# A minibinder at the surface of a bacterial cupin

A lysine stood out from one strand of the target, offering a long aliphatic stem, a positive tip and accessible backbone atoms to an approaching helix. The target was a cupin from Acidobacteriota, possibly one domain of a larger protein, and the binder had 68 residues. All structures and binding outcomes described here were computational predictions, and none was measured.

Target sequence: MQNIEFIGTLELGGEISAVENKNARQLFNGVRRQIMEVTLSGEAVLPKHKAAEPITVLCLAGKGVFLAGEELQEEQILETGTLITLEANVPHEVIAKPGLRILVTKFKQDQS

Starting binder sequence: SQPERDIRILRSLKDRIVASRDSGRPDNRLIASLMAQFRQVLPRVRKYPDPAVRDEGGTYLIFARGAI

Backbone model:
């Protein structure tokens, strides 16, 4: 029985290389969690939205701003190594300044 | 225009998916069906020449992959 799944070795820092100014790739999708790599460039903005699940966001490279709350009143600067957590159903917006690569882990509800 | 119609379709599908997902009784078969339709339209939007259309398409790509 194999208990470890190797996803890959993620690069920290470096240039934000993107063909499109917004992209995402799924690194893992399991019963309890999903891991996505999101790449933003060219001052891209992910407009105000919310997820049904709580998440963590780790900035792998670049700089930007993470805004949260009903009025986007909470602000966190994103830079390489910045790690934040966000509760389910909290509206948020992500602004690249000028580029970001972030790791988003979404924590799924246990289905019993 | 076709690009504008496709964006309106994606926006409507996203709104319906979110509404069911956030309700007290999510309809998972409906959500799966709407997501399938969403994924049928999305690749066209990513290829249109208008940068504003491709930018909104990028938001929907990120939504469809489950990152937001």
């Amino acid at each position: 029985m194999q208990n470890i799944e190797f996803i890959g070795t993620l690069e920290l820092g470096g240039e934000i290389s993107a063909v499109e100014n917004k992209n995402a790739r799924q690194l893992f999708n399991g019963v309890r969690r999903q891991i996505m790599e999101v790449t933003l460039s060219g001052e891209a903005v992910l407009p105000k939205h919310k997820a049904a699940e709580p998440i963590t966001v780790l900035c792998l490279a670049g700089k930007g701003v993470f805004l949260a709350g009903e009025e986007l009143q909470e602000e966190q600067i994103l830079e390489t190594g910045t790690l934040i957590t966000l509760e389910a159903n909290v509206p948020h917006e992500v602004i690249a300044k000028p580029g970001l690569r972030i790791l988003v882990t979404k924590f799924k509800q246990d289905q019993s | 225009s076709q690009p504008e119609r496709d964006i309106r379709i994606l926006r409507s599908l996203k709104d319906r998916i979110v509404a069911s997902r956030d309700s007290g009784r999510p309809d998972n078969r409906l959500i799966a069906s709407l997501m399938a339709q969403f994924r049928q339209v999305l690749p066209r939007v990513r290829k249109y020449p208008d940068p504003a259309v491709r930018d909104e398409g990028g938001t929907y790509l990120i939504f469809a992959r489950g990152a937001i």

In the starting model, the binder's third helix crossed that lysine, K22. Binder D55 formed a salt bridge with it, T59 donated or accepted a hydrogen bond, and I62 lay against target K22, N23, A24 and L46. Each step applied several replacements to the best design so far, called the reference. Replacements always refer to the binder.

## The third helix and its neighbours

The first step, R54Y/G66A, was expected to enhance affinity. Binder R54 had only grazed target E20, whereas the tyrosine rested against N21. In the binder's tail, A66 kept the backbone hydrogen bond to target K106 and added one to Q34, although A67 and I68 left target M36 and H49. Either replacement could have supplied the gain, and both entered the reference.

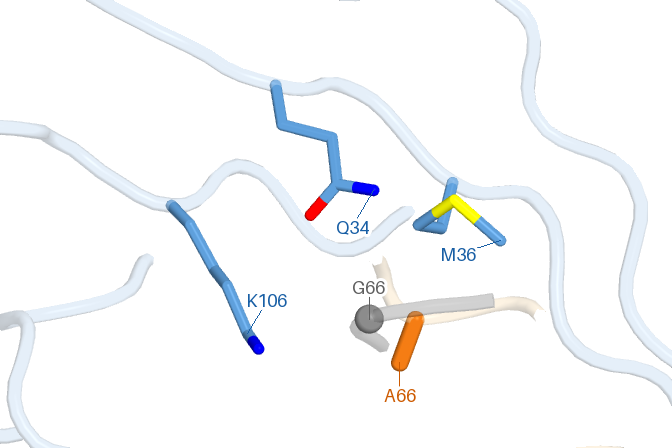
G66A beside target Q34, M36 and K106, with the old side chain in gray, the new one in orange and target residues in blue. In every panel, a dashed line is a polar contact in that particular model; only those that persist from model to model count as bonds in the text.

D55E/T59Q was expected to reduce affinity sharply. Binder D55 had bonded to target N21 and K22, while T59 had bonded to K22 and touched P47. The variant could not be placed reliably on the target. Both new side chains were longer, so their polar ends may have overshot the lysine.

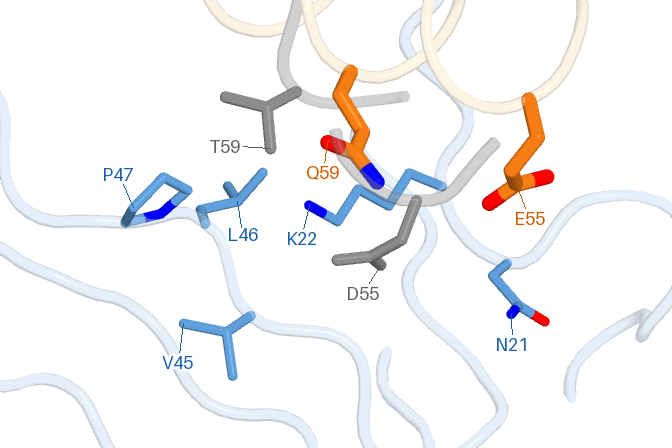
T59Q and D55E near target N21, K22 and P47.

D55Q/T59E/R65L/A66T was also expected to be a much weaker binder. It moved the negative charge along the helix, removed the arginine that had hydrogen-bonded to target N23 and the A24 backbone, and put a branched residue near Q34 and K106. No dependable complex emerged, and the cause could not be narrowed to one replacement.

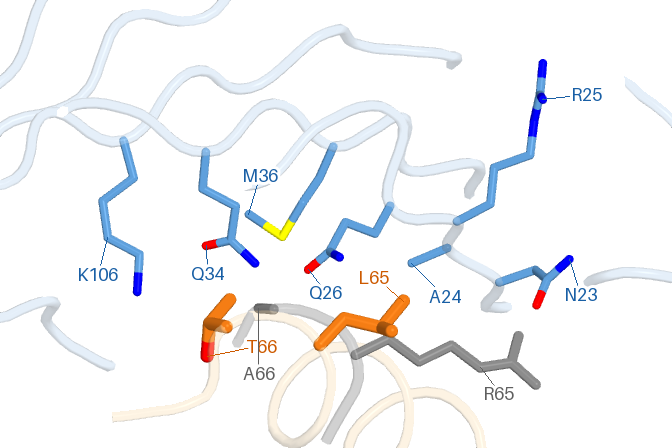
R65L and A66T near target N23, A24, Q34 and K106.

For R21Y/Y54W, a large drop in affinity was expected. Binder R21, in the first helix, had hydrogen-bonded to the backbone of target K50, and Y54 had leaned on target N21. The new arrangement was uncertain. Tyrosine may have been unable to reproduce the arginine's bond, or tryptophan may have been too broad for the target's loop.

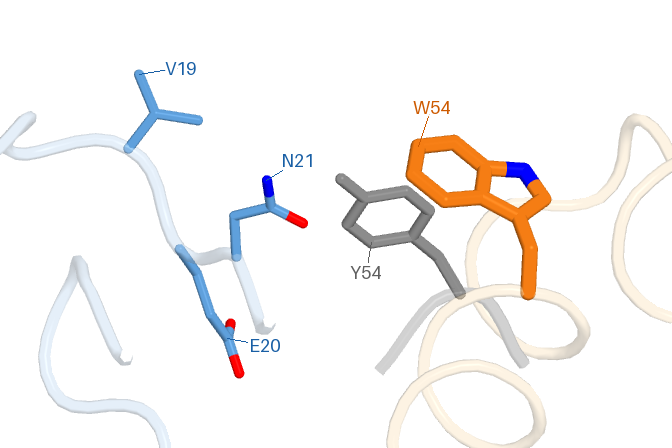
Y54W beside target V19, E20 and N21.

Y54F/D55E was expected to give a far weaker binder. Phenylalanine kept the ring that had met target N21, and glutamate kept the charge that had paired with K22, yet no trustworthy binding geometry was found. D55E had now appeared in two unfavourable variants, suggesting that the reach of the carboxylate mattered as well as its charge.

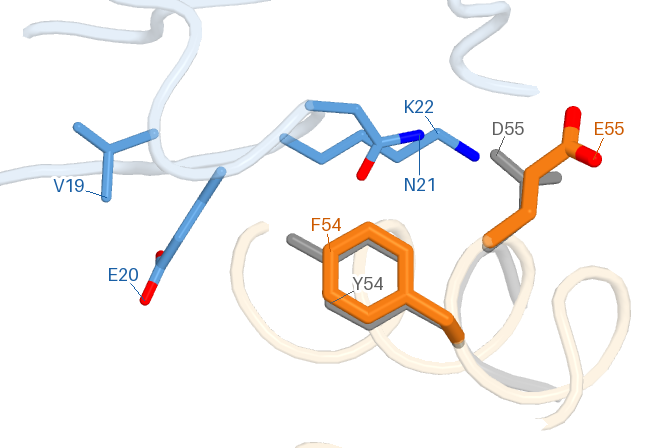
D55E and Y54F near target E20, N21 and K22, with the variant laid onto the earlier design's pose.

D22Q/A67G was expected to reduce affinity greatly. Binder D22 had only brushed target K50, and A67 had brushed target Q26 and Q34. Such faint contacts did not explain why the variant lacked a reliable placement.

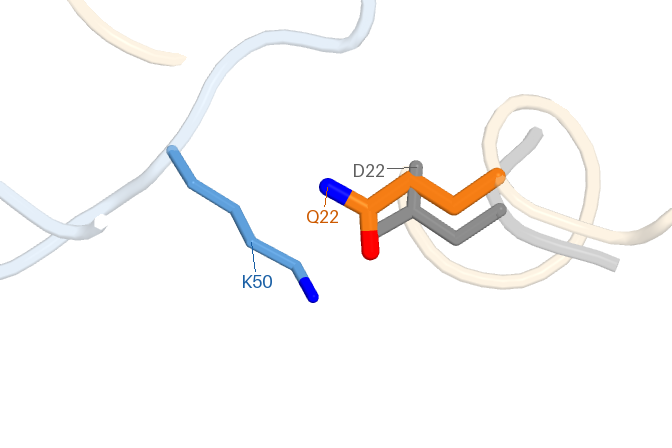
D22Q near target K50, with the variant laid onto the earlier design's pose.

## The strand from K22 to A24 and its surroundings

G58L/R65K was expected to be a stronger binder. Glycine had scarcely reached target K22, but leucine settled against it, plausibly covering the lysine's hydrocarbon stem. Leucine also favours a helix more than glycine does. Binder K65 gave up the arginine's bond to target N23, kept the one to the A24 backbone, touched M36 and bonded to Q34 through its own backbone.

The binder also shifted. Its Y54 now hydrogen-bonded to target E20 and its F63 met P47, while hydrogen bonds from binder R21, R46 and D55 to target K50, K22 and N21, respectively, disappeared. Both replacements were carried forward, with their separate contributions unresolved.

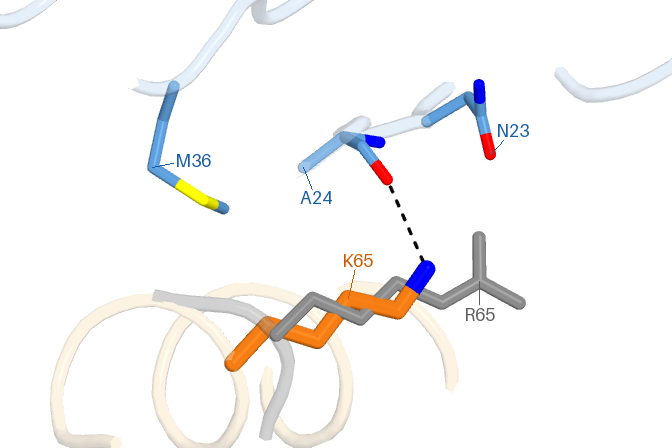
R65K beside target N23, A24 and M36.

With D55Q/I62V, affinity was expected to fall steeply. Glutamine could not preserve the salt bridge to target K22, and valine shortened the side chain nestled among target K22, N23, A24 and L46. Either loss could account for the absence of a credible complex.

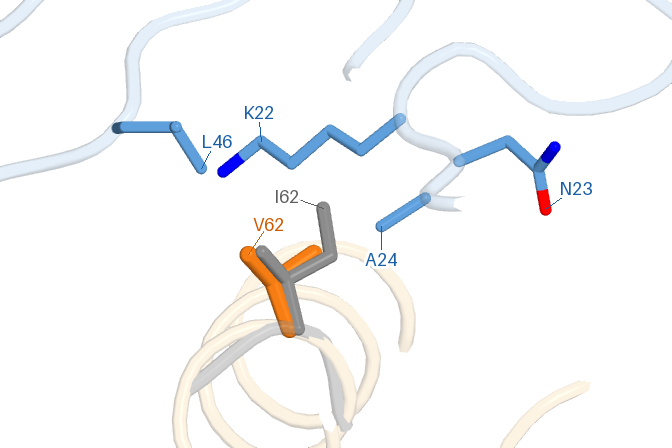
I62V among target K22, N23, A24 and L46, with the variant laid onto the earlier design's pose.

R46F/Y54E/A66L/I68L was expected to bind much more weakly. Binder R46 had formed a salt bridge with target E20, and Y54 had hydrogen-bonded to the same glutamate. The variant removed both partners and introduced a potentially repulsive acid. It also altered tail residues whose backbones had bonded to target K106 and N29. Its position on the target remained unresolved.

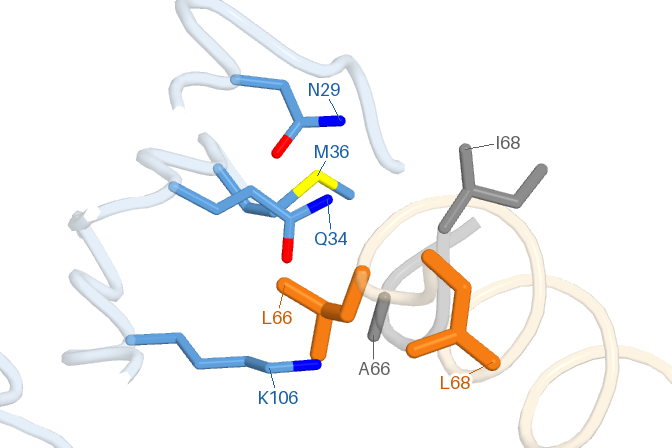
A66L and I68L near target N29, Q34, M36 and K106.

Y54N/L58E was expected to reduce affinity substantially. In the shifted complex, binder N54 made no lasting contact and E58 only skimmed target K22, despite its complementary charge. Binder D22 gained contact with target A52, but the salt bridge from binder R46 to target E20 was lost. Position 58 seemed better suited to covering the lysine than to pairing with its charge.

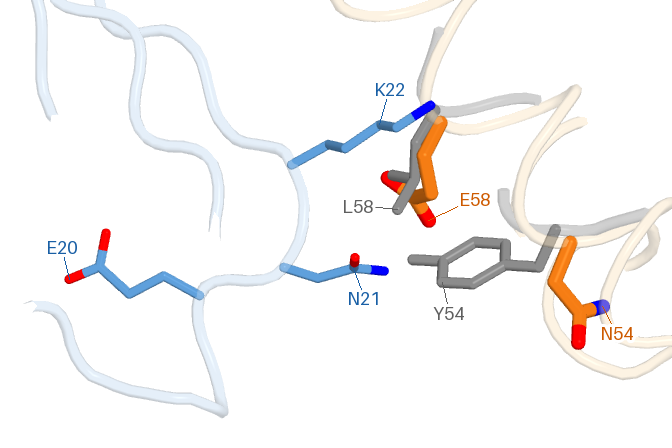
L58E and Y54N near target E20, N21 and K22.

A much weaker binder was expected from Y54L/F63P/K65L/A67L. These replacements removed the tyrosine's bond to target E20, the ring lying against P47 and H49, and the lysine at A24, while enlarging a tail residue near K106. No reliable complex was obtained. Proline, which lacks a backbone NH, may also have distorted the third helix.

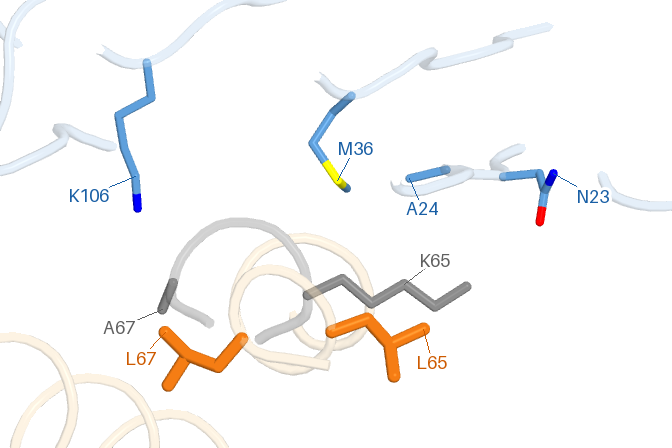
K65L and A67L near target A24, M36 and K106, with the variant laid onto the earlier design's pose.

D22S/R46N/Y54H/L58H was expected to lower affinity considerably. Binder N46 and H54 both lost hold of target E20. As the binder moved, H58 bonded to the target K22 backbone, S22 bonded to target E53, and the I68 backbone bonded to target H49 and H92. These gains apparently did not offset the release of E20 and the loss of backbone bonds to target Q34 and K106.

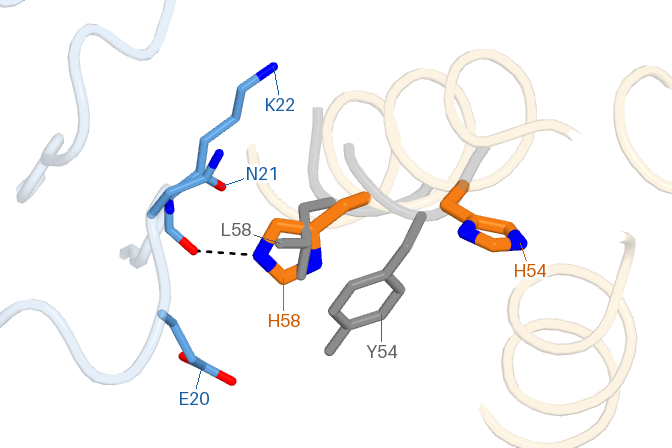
L58H and Y54H near target E20, N21 and K22.

## The binder's tail and the flanking loops

I62L/A66P/A67S/I68F was expected to be a far weaker binder. Leucine changed the branching of the side chain seated between target A24 and L46. Proline restricted the tail where its backbone had bonded to target K106, and the next two residues changed near K106 and N29. The variant had no convincing placement, and the helix and tail effects could not be separated.

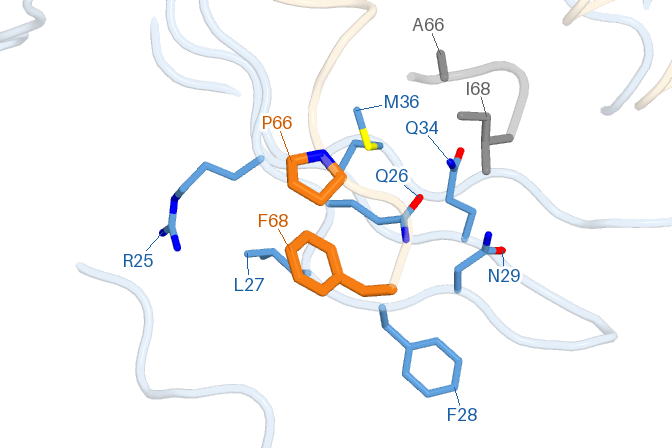
I68F and A66P near target N29, Q34 and M36, with the variant laid onto the earlier design's pose.

L58Y/I68L was expected to cause a large reduction in affinity. Binder L68 reached a hydrophobic patch of target V38, L46 and V104, and its backbone bonded to H49 and H92. Binder Y58 touched target K22 and hydrogen-bonded to E20, but in the shifted complex Y54 left E20 and binder R46 traded its salt bridge for a bond to the target V19 backbone. The larger ring may have displaced a better arrangement around E20, outweighing the new tail contacts.

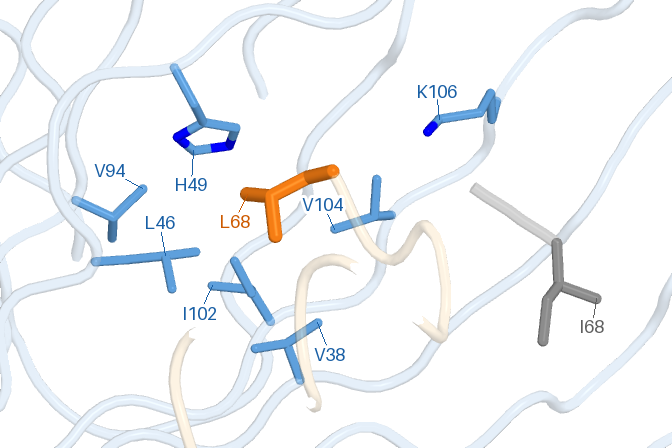
I68L among target V38, L46, H49 and V104, with the old binder laid onto the new pose.

Y54R/F63E was expected to reduce affinity severely. It removed the tyrosine at target E20 and replaced the ring against P47 and H49 with a carboxylate. The complex could not be modelled with confidence. Glutamate was probably a poor substitute against the nonpolar face of a proline.

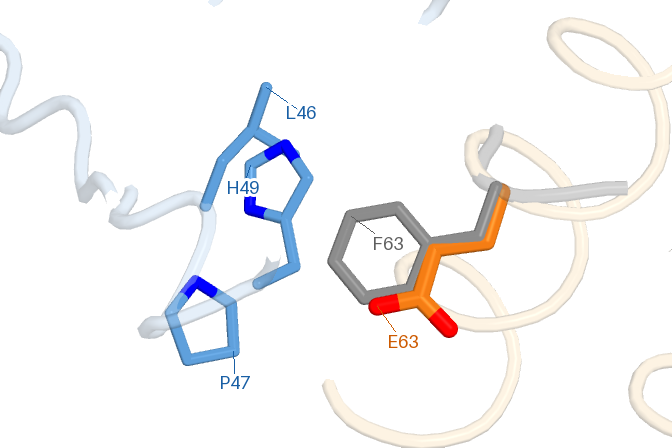
F63E near target L46, P47 and H49, with the variant laid onto the earlier design's pose.

P43D/Y54R/Y60L/A66G was expected to enhance affinity, and it became the reference. Binder positions 43 and 60 had no persistent target contact before or after, R54 let go of target E20, and G66 kept the backbone bond to K106. The binder shifted, bringing its P26 against target Q111 and its D22 against A52, though close to the like-charged E53. Binder K65 lost its backbone bond to target Q34.

The contacts did not readily explain the gain, which may have come from changes within the binder. Because Y54R was tolerated here, F63E became the likelier cause of the preceding loss.

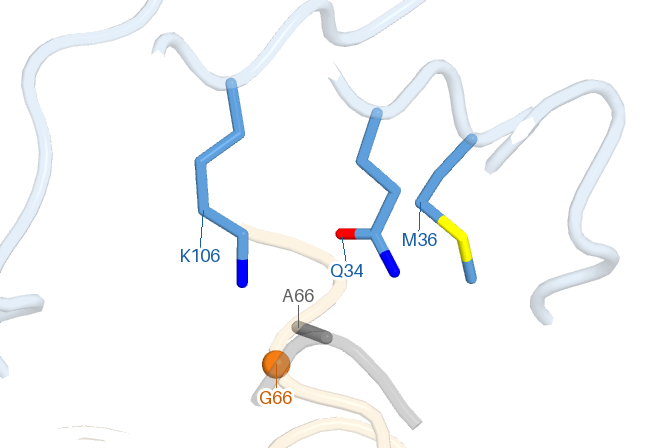
A66G beside target Q34, M36 and K106.

## The resulting complex

This last reference was the best design overall. It had a confidently predicted interface and was expected to be a much stronger binder than the start. Positions 54 and 66 had returned to their original residues, leaving P43D/G58L/Y60L/R65K as the net change.

Final binder sequence: SQPERDIRILRSLKDRIVASRDSGRPDNRLIASLMAQFRQVLDRVRKYPDPAVRDEGLTLLIFAKGAI

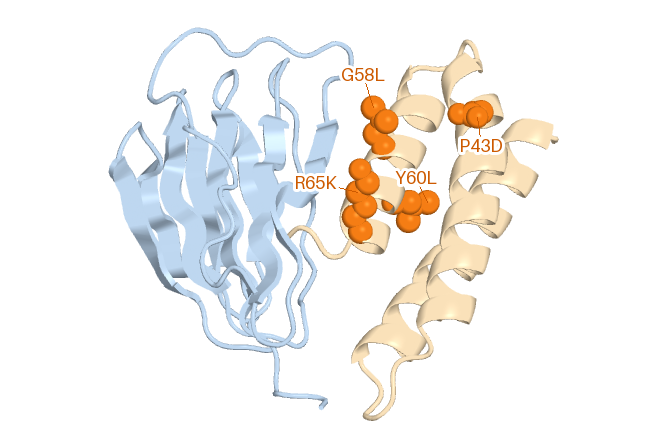
The whole final complex, with the target in pale blue, the binder in pale orange and side chains that differ from the start as orange spheres.

## What the target asked of a binder

The predictions favoured surrounding target K22 with a short acid at binder position 55, a small hydroxyl side chain at 59 and leucine at 58. Beside these, they favoured isoleucine at 62 against target A24 and L46, phenylalanine at 63 against P47 and H49, and arginine at 46 paired with E20. Position 65 suited a long basic side chain that could reach the target A24 backbone. Glycine or alanine at 66 allowed the tail backbone to meet K106. Position 54 needed no lasting contact.

The predictions disfavoured lengthening residues 55 and 59, placing polar or aromatic side chains at 58, reshaping 62, putting proline or an acid at 63, removing the charge at 46 or 65, and enlarging 66. Tail contacts with target H49 and H92 appeared in the final design but also in variants predicted to bind much more weakly, so they were not sufficient alone. Since no replacement was tested singly, these preferences remained inferences from combinations.